Interviewer: What is the target, and where is its binding site?

Designer: It is a PilZ domain-containing protein from Clostridium. The site spans several strands, neighbouring loops and part of a helix. Every structure and binding effect here is a computer prediction, not a measurement.

Interviewer: The target sequence is: MRKKQNIYKSSEYIYVKDDEKRKAKRKECNIYIHYPRVNNKSIYENYGEDLAKMEVIDISKFGVKLRTKIKLKEDDFINFSLRLSEKPSFWCMAIVRRVEKYEDYFIIGCEFLSLTLEQMRDIEKYVLSIR

The starting 70-residue minibinder, our first baseline, is: QMTFKEAIREFRRLRRKFVRNGNLSDAELASLEELADAAEGASPDDREFVTELVRSLIRQVNKRRARARQ

Predicted structure:
């Protein structure tokens, strides 16, 4: 990876490189997803509202970590609406990359598939905020 | 022919490249267009997912290219 502060073709390119170095930053959070769909199916019928709910516990511009009582597997797709702050929620599609089983729940590592660059920037702003 | 899971893997690769570089080559855009067609053996819902993802990414690339010309 190149060093920071090297050579402008323009200042915009330097800021893009700084944003790329921030792409791995994560923020712990407690954001609830109430009606996720898994593989394009509502899971509410099978699990009811309380068990169908998922919690985003960690987020970056590239993905989310979820806590859930629902067993998912690698390569499952999850669709959900995400609200980070005062801005309107936006639709997300993510793919399961990792599943960790615990006694009472699962931790699911997911990669976003659907985000626009603007949505990625919004998540970065959220991640870098003190709150 | 390409399976649905293979199409998603290739889409992820191209999307990550676009995010990293801010662009894709003309050959890579052509490959994206072919992913939607290559997944034609998938269920209607799965094919719709690939098509939506591909179209969205192509629009983002085109928007970025248009801005770069200004």
């Amino acid at each position: 990876m190149r060093k920071k502060q090297n050579i402008y073709k323009s200042s915009e390119y330097i800021y893009v490189k700084d944003d790329e170095k921030r792409k791995a930053k994560r923020k712990e959070c407690n954001i609830y997803i109430h009606y996720p769909r898994v593989n394009n199916k509502s899971i509410y019928e099978n699990y009811g509202e309380d068990l169908a709910k998922m919690e985003v516990i960690d987020i970056s511009k590239f993905g989310v970590k979820l806590r859930t009582k629902i067993k998912l597997k690698e390569d499952d797709f999850i669709n959900f609406s995400l609200r980070l702050s005062e801005k309107p929620s936006f639709w997300c599609m993510a793919i399961v990359r990792r599943v960790e089983k615990y006694e009472d729940y699962f931790i699911i590592g997911c990669e976003f598939l659907s985000l626009t660059l603007e949505q990625m920037r919004d998540i970065e702003k959220y991640v870098l905020s003190i709150r | 022919q390409m399976t649905f899971k293979e199409a998603i893997r290739e889409f992820r690769r191209l999307r990550r490249k676009f995010v990293r570089n801010g662009n894709l080559s003309d050959a890579e855009l052509a490959s994206l267009e072919e992913l939607a067609d290559a997944a034609e053996g998938a269920s209607p819902d799965d094919r719709e997912f690939v098509t939506e993802l591909v179209r969205s990414l192509i629009r983002q690339v085109n928007k970025r290219r248009a801005r770069a010309r200004q």

Does L53I, in the binder's third helix, undermine what it has to offer?

Designer: No, predicted binding improves greatly. The starting design has no reliable pose, whereas I53 rests against target M93 and L113. Isoleucine branches closer to the backbone than leucine and may fit this hydrophobic patch better. This mutant becomes the baseline.

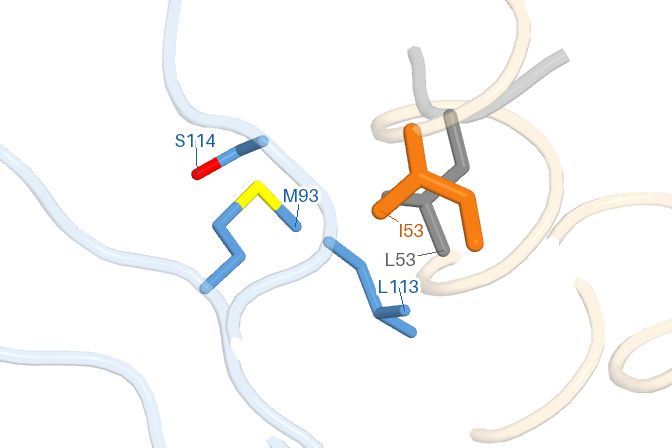
L53I beside target M93, L113 and S114, with the old side chain gray, the new one orange and target residues blue. Only one of the repeated predictions is pictured each time, with dashes for its possible hydrogen bonds; only those that persist from model to model count as bonds in the text.

Interviewer: In what direction, if any, would R16W with F49T move binding?

Designer: Sharply downward, as modelled. In helix 1, R16 only grazes the target, while W16 lies against its K17, K21, F62 and E111, hydrogen-bonding to the last. In helix 3, T49 keeps target M93 but trades F77 and L113 for W91. Losing the phenylalanine ring may outweigh the gains, though this pair cannot separate the effects.

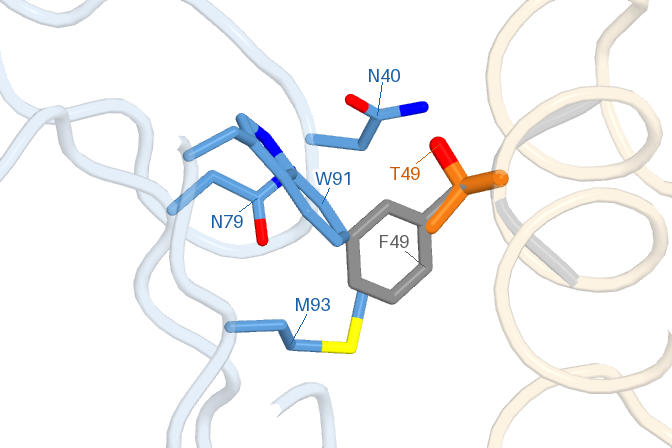
F49T near target N40, N79, W91 and M93, with the old binder overlaid on the new pose.

Interviewer: Would you expect R16H to destabilise the complex?

Designer: Yes, it is likely destabilised. Yet H16 replaces arginine's glancing contacts with a hydrogen bond to target E111, and binder Q60 gains one to the backbone of target L115. The contacts don't explain the decline.

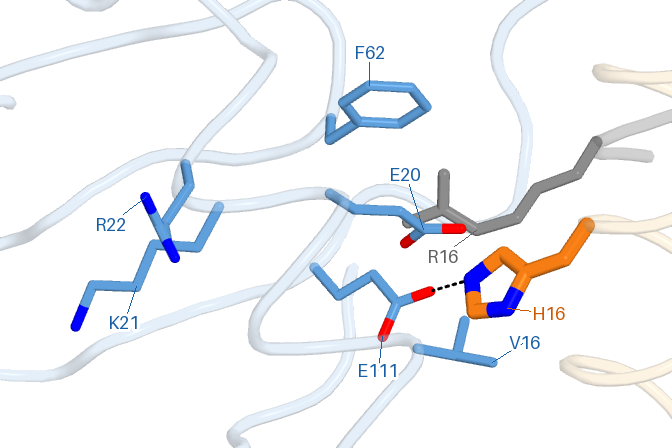
R16H among target E20, K21, F62 and E111.

Interviewer: Is binding lower or higher after F49G?

Designer: Much lower, the prediction says. F49 spans target F77, M93 and L113, whereas glycine scarcely reaches M93, and the binder sits differently. Both mutants with a smaller residue here suffer, suggesting that this patch needs a large hydrophobic side chain to cover it.

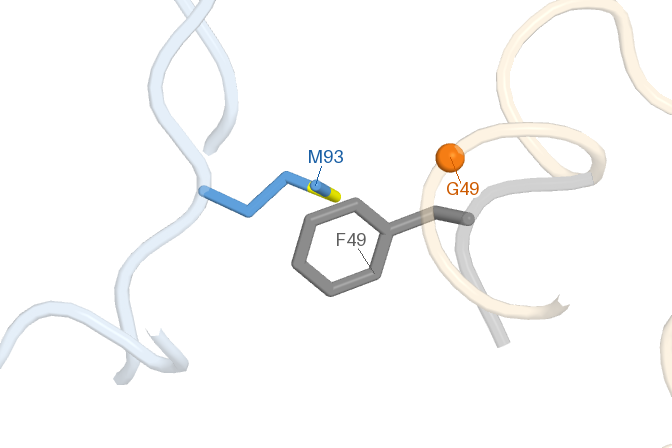
F49G beside target M93, with the old binder overlaid on the new pose.

Interviewer: Does F11R undermine what the baseline does well?

Designer: Yes, predicted binding suffers badly. F11, in helix 1, leans on target L113, and with arginine no dependable pose emerges. A charged group is probably a poor partner for that leucine.

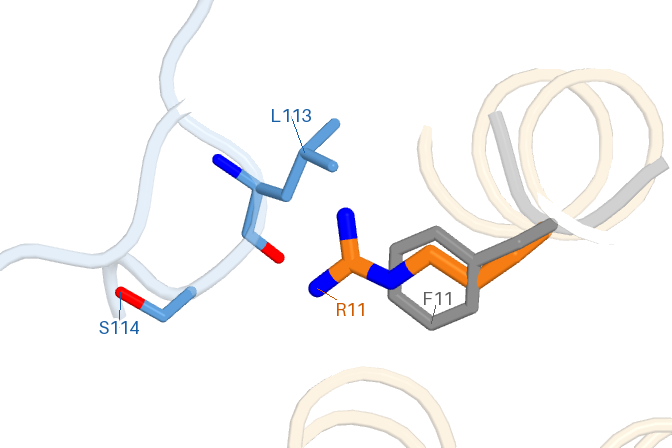
F11R overlaid on the baseline pose, near target L113 and S114.

Interviewer: Which way, if any, would F18H move binding?

Designer: Downward, in the model. Further along helix 1, F18 touches target L117. Histidine makes no lasting target contact, and the pose changes. Its smaller, more polar ring presumably suits leucine less well.

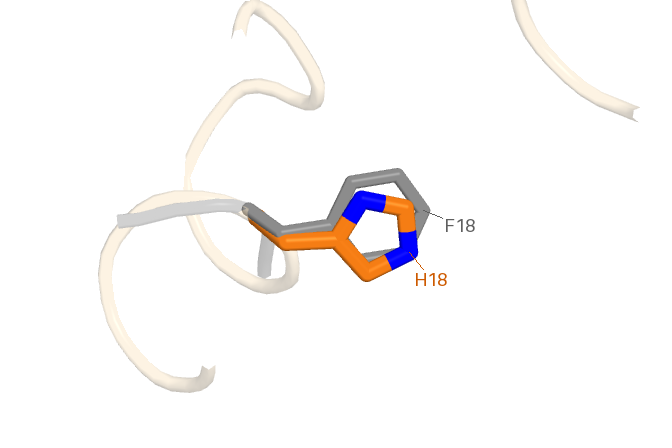
F18H, with the old binder overlaid on the new pose and no target residue near enough to draw.

Interviewer: Would you expect D45F to destabilise the complex?

Designer: Yes, likely by a lot. D45, in helix 3, forms a salt bridge with target K41 and sits against target N40, with a backbone hydrogen bond there too. The mutant has no convincing placement, perhaps because a bulky, uncharged ring is ill suited to this polar loop.

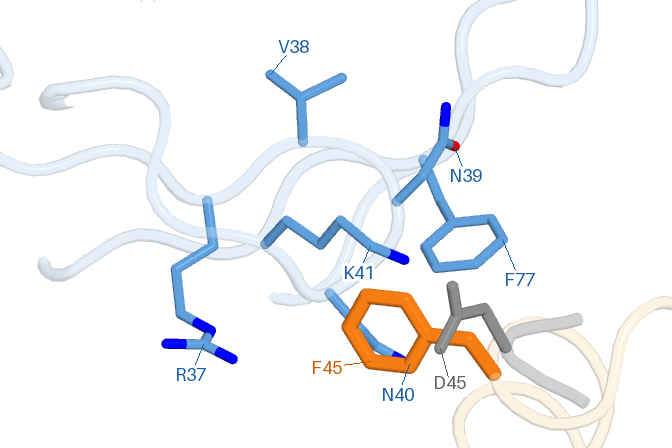
D45F overlaid on the baseline pose, near target N39, N40, K41 and F77.

Interviewer: Is binding lower or higher after R15V with Q60I?

Designer: Far lower, as computed. R15, in helix 1, lies against target L113 and hydrogen-bonds to the backbone of L113 and L115. Q60, in helix 3, touches target T116. The mutant cannot be placed reliably. Neither new side chain can hydrogen-bond, which may matter, but either substitution could be responsible.

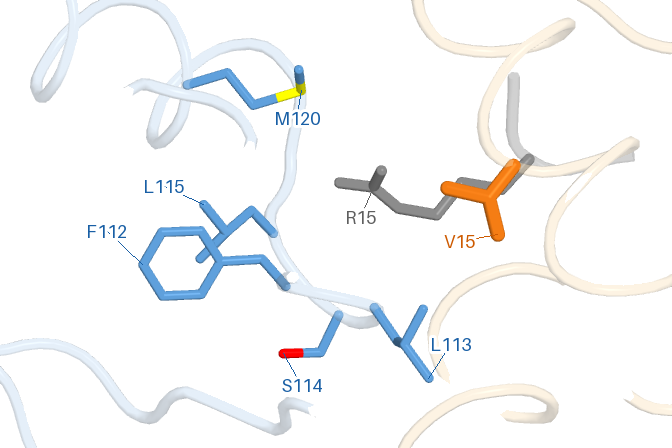
R15V overlaid on the baseline pose, near target L113, S114 and L115.

Interviewer: Does V19Y undermine the baseline's strengths?

Designer: Yes, it weakens predicted binding. V19, in helix 1, nestles against target L117 and M120. Tyrosine instead meets target Y15 in a different pose, so it may be too large for the original space.

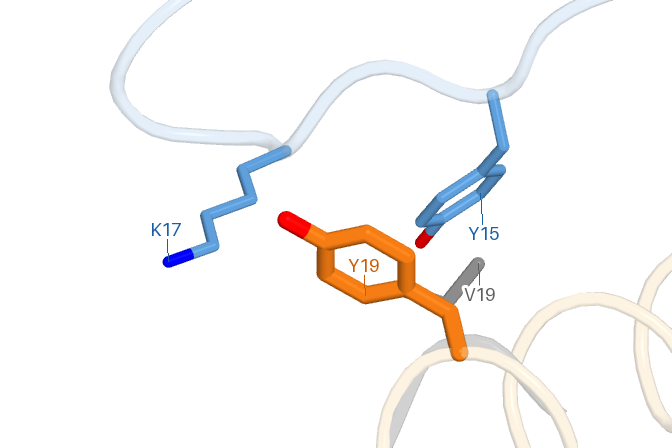
V19Y near target Y15 and K17, with the old binder overlaid on the new pose.

Interviewer: In what direction, if any, would F11I with D45N move binding?

Designer: Steeply downward, by prediction, and no trustworthy pose remains. Isoleucine removes the ring that meets target L113, while asparagine removes the charge that pairs with target K41. Both look like mild changes, but either or both could be costly.

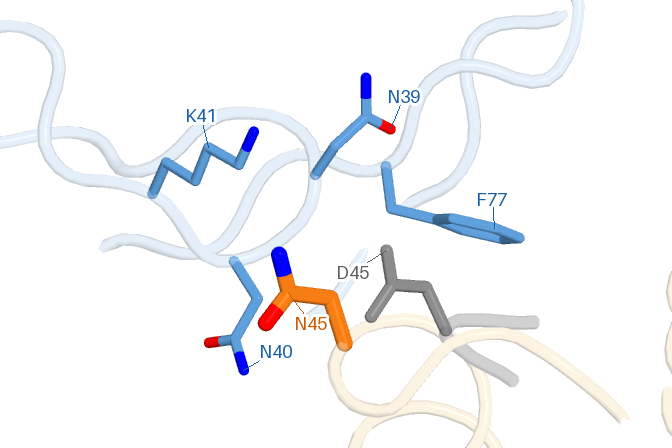
D45N beside target N39, N40, K41 and F77.

Interviewer: Would you expect E52L to destabilise the complex?

Designer: Yes, it is likely much less stable. Both side chains reach target M93 from helix 3. Binder D45 loses its backbone hydrogen bond with target N40, while binder E48 gains a hydrogen bond to that residue. This small exchange doesn't account for so large a drop.

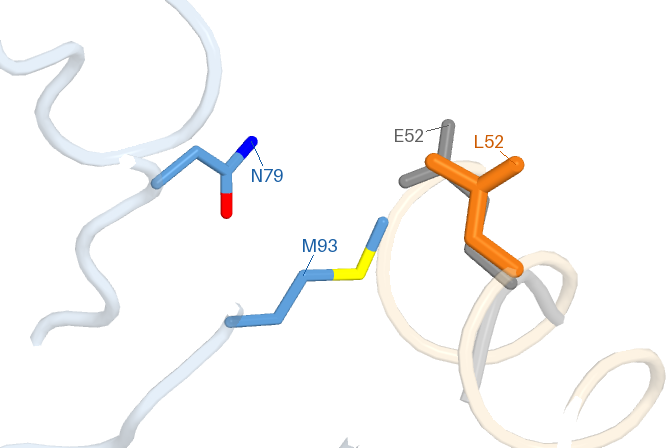
E52L beside target N79 and M93.

Interviewer: Is binding lower or higher after F4Y with R15G?

Designer: Predicted binding is much lower, with no clear pose. F4, early in helix 1, contacts target F77 and I95. Tyrosine adds a hydroxyl by that nonpolar surface, while glycine removes the arginine that bonds to the target backbone and may loosen the helix. Their separate costs are unknown.

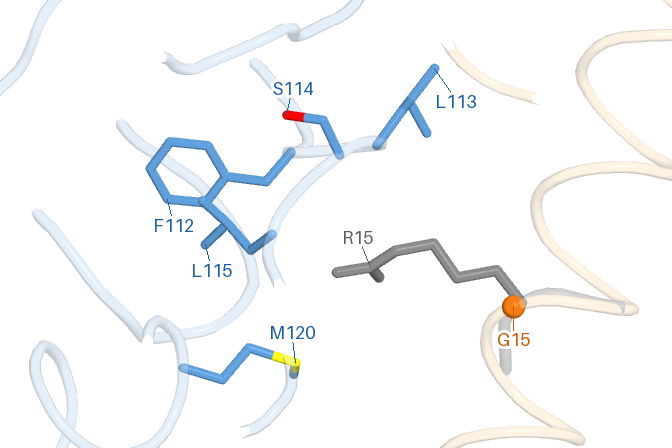
R15G overlaid on the baseline pose, near target L113, S114 and L115.

Interviewer: Does F4Y with Q60N undermine what the baseline does well?

Designer: Yes, severely, according to the model, which again finds no secure placement. The hydroxyl may be unwelcome near target F77 and I95, or the shorter amide may alter the contact with target T116. This mutant alone cannot tell us which.

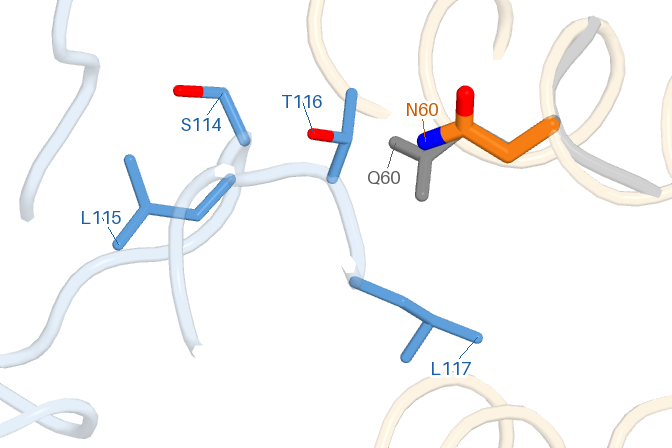
Q60N overlaid on the baseline pose, near target S114, L115 and T116.

Interviewer: Which way, if any, would R64E move binding?

Designer: Strongly upward, as predicted. In helix 3, R64 only brushes target L117, whereas E64 settles against it, and binder Q60 gains a hydrogen bond to the backbone of target L115. That bond also appears with R16H, so it is unlikely to be the whole explanation. Glutamate may ease repulsion in this arginine-rich stretch of the binder and help it seat. The baseline now carries L53I and R64E.

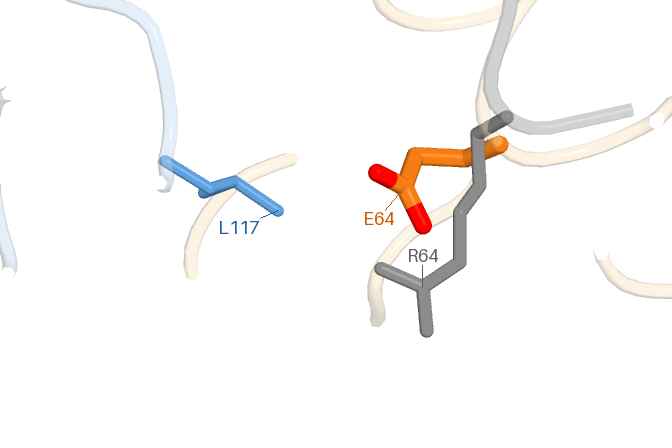
R64E beside target L117.

Interviewer: Would you expect F4L with Q60N to destabilise the complex?

Designer: No, it is likely stabilised, and both substitutions join the baseline. L4 keeps the contact with target F77. N60 still touches target T116 and bonds to the L115 backbone, though it loses glutamine's bond to S114. Binder I8 shifts from target I95 to F77, binder D46 also reaches F77, and binder F49 adds target N79.

That repacking may explain the gain, but neither substitution can take sole credit. Q60N is evidently tolerable here, which casts suspicion on F4Y in the earlier pair, although the baseline differs.

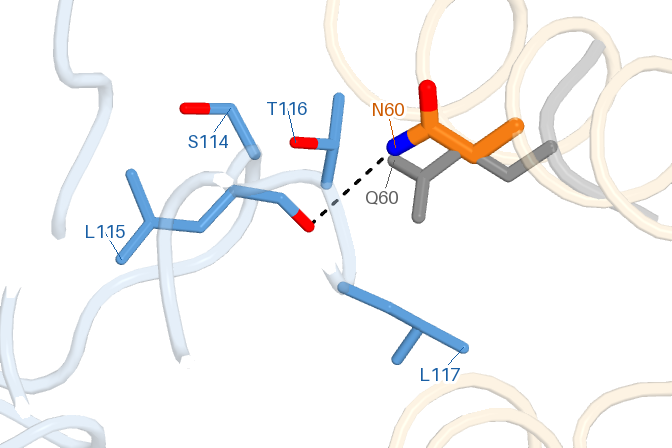
Q60N beside target S114, L115, T116 and L117.

Interviewer: Is binding lower or higher after R12H?

Designer: Far lower, in the prediction. R12, in helix 1, lies against target E111 and forms a salt bridge with it, despite the like charge of target R97 nearby. With histidine, no credible pose emerges. Being shorter and mostly neutral, it probably cannot sustain that pairing.

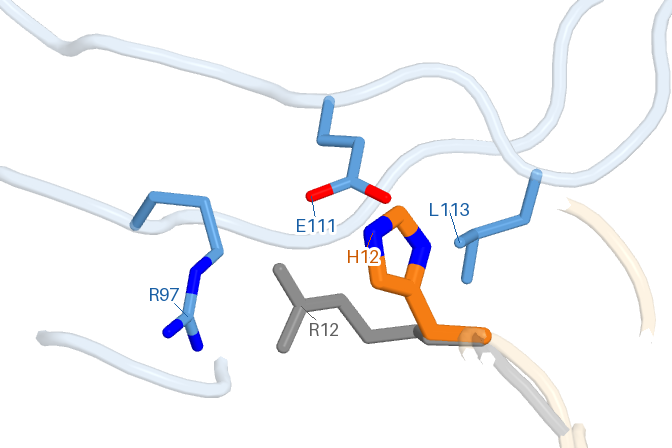
R12H overlaid on the baseline pose, near target R97, E111 and L113.

Interviewer: Which design comes out best overall?

Designer: The one carrying F4L, L53I, Q60N and R64E. Its predicted binding is far better than the starting design's, and its interface is modelled with confidence.

Its sequence is: QMTLKEAIREFRRLRRKFVRNGNLSDAELASLEELADAAEGASPDDREFVTEIVRSLIRNVNKERARARQ

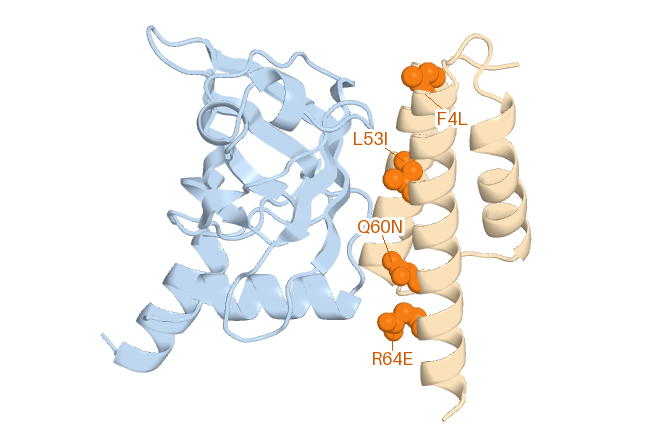
The final complex, with the target pale blue, the binder pale orange and side chains that differ from the start as orange spheres.

Interviewer: So what does this target want from a binder?

Designer: The predictions favor hydrophobic cover for target F77, M93 and L113, supplied by helices 1 and 3. That means phenylalanine at binder positions 11 and 49, isoleucine at 53, and nonpolar side chains at 4 and 8. Binder F18 and the compact V19 extend that cover to target L117 and M120.

Around it, they favor specific polar partners: binder R12 for target E111, binder D45 for target K41, and binder R15 and an amide at 60 for the target backbone around L115. Glutamate is preferred over leucine at binder position 52 and over arginine at 64.

They argue against shrinking binder F49, putting charge or polarity at 11 or 18, adding bulk at 19, or giving up the salt bridges at 12 and 45. Extra contacts, like those at binder position 16, do not by themselves promise better predicted binding.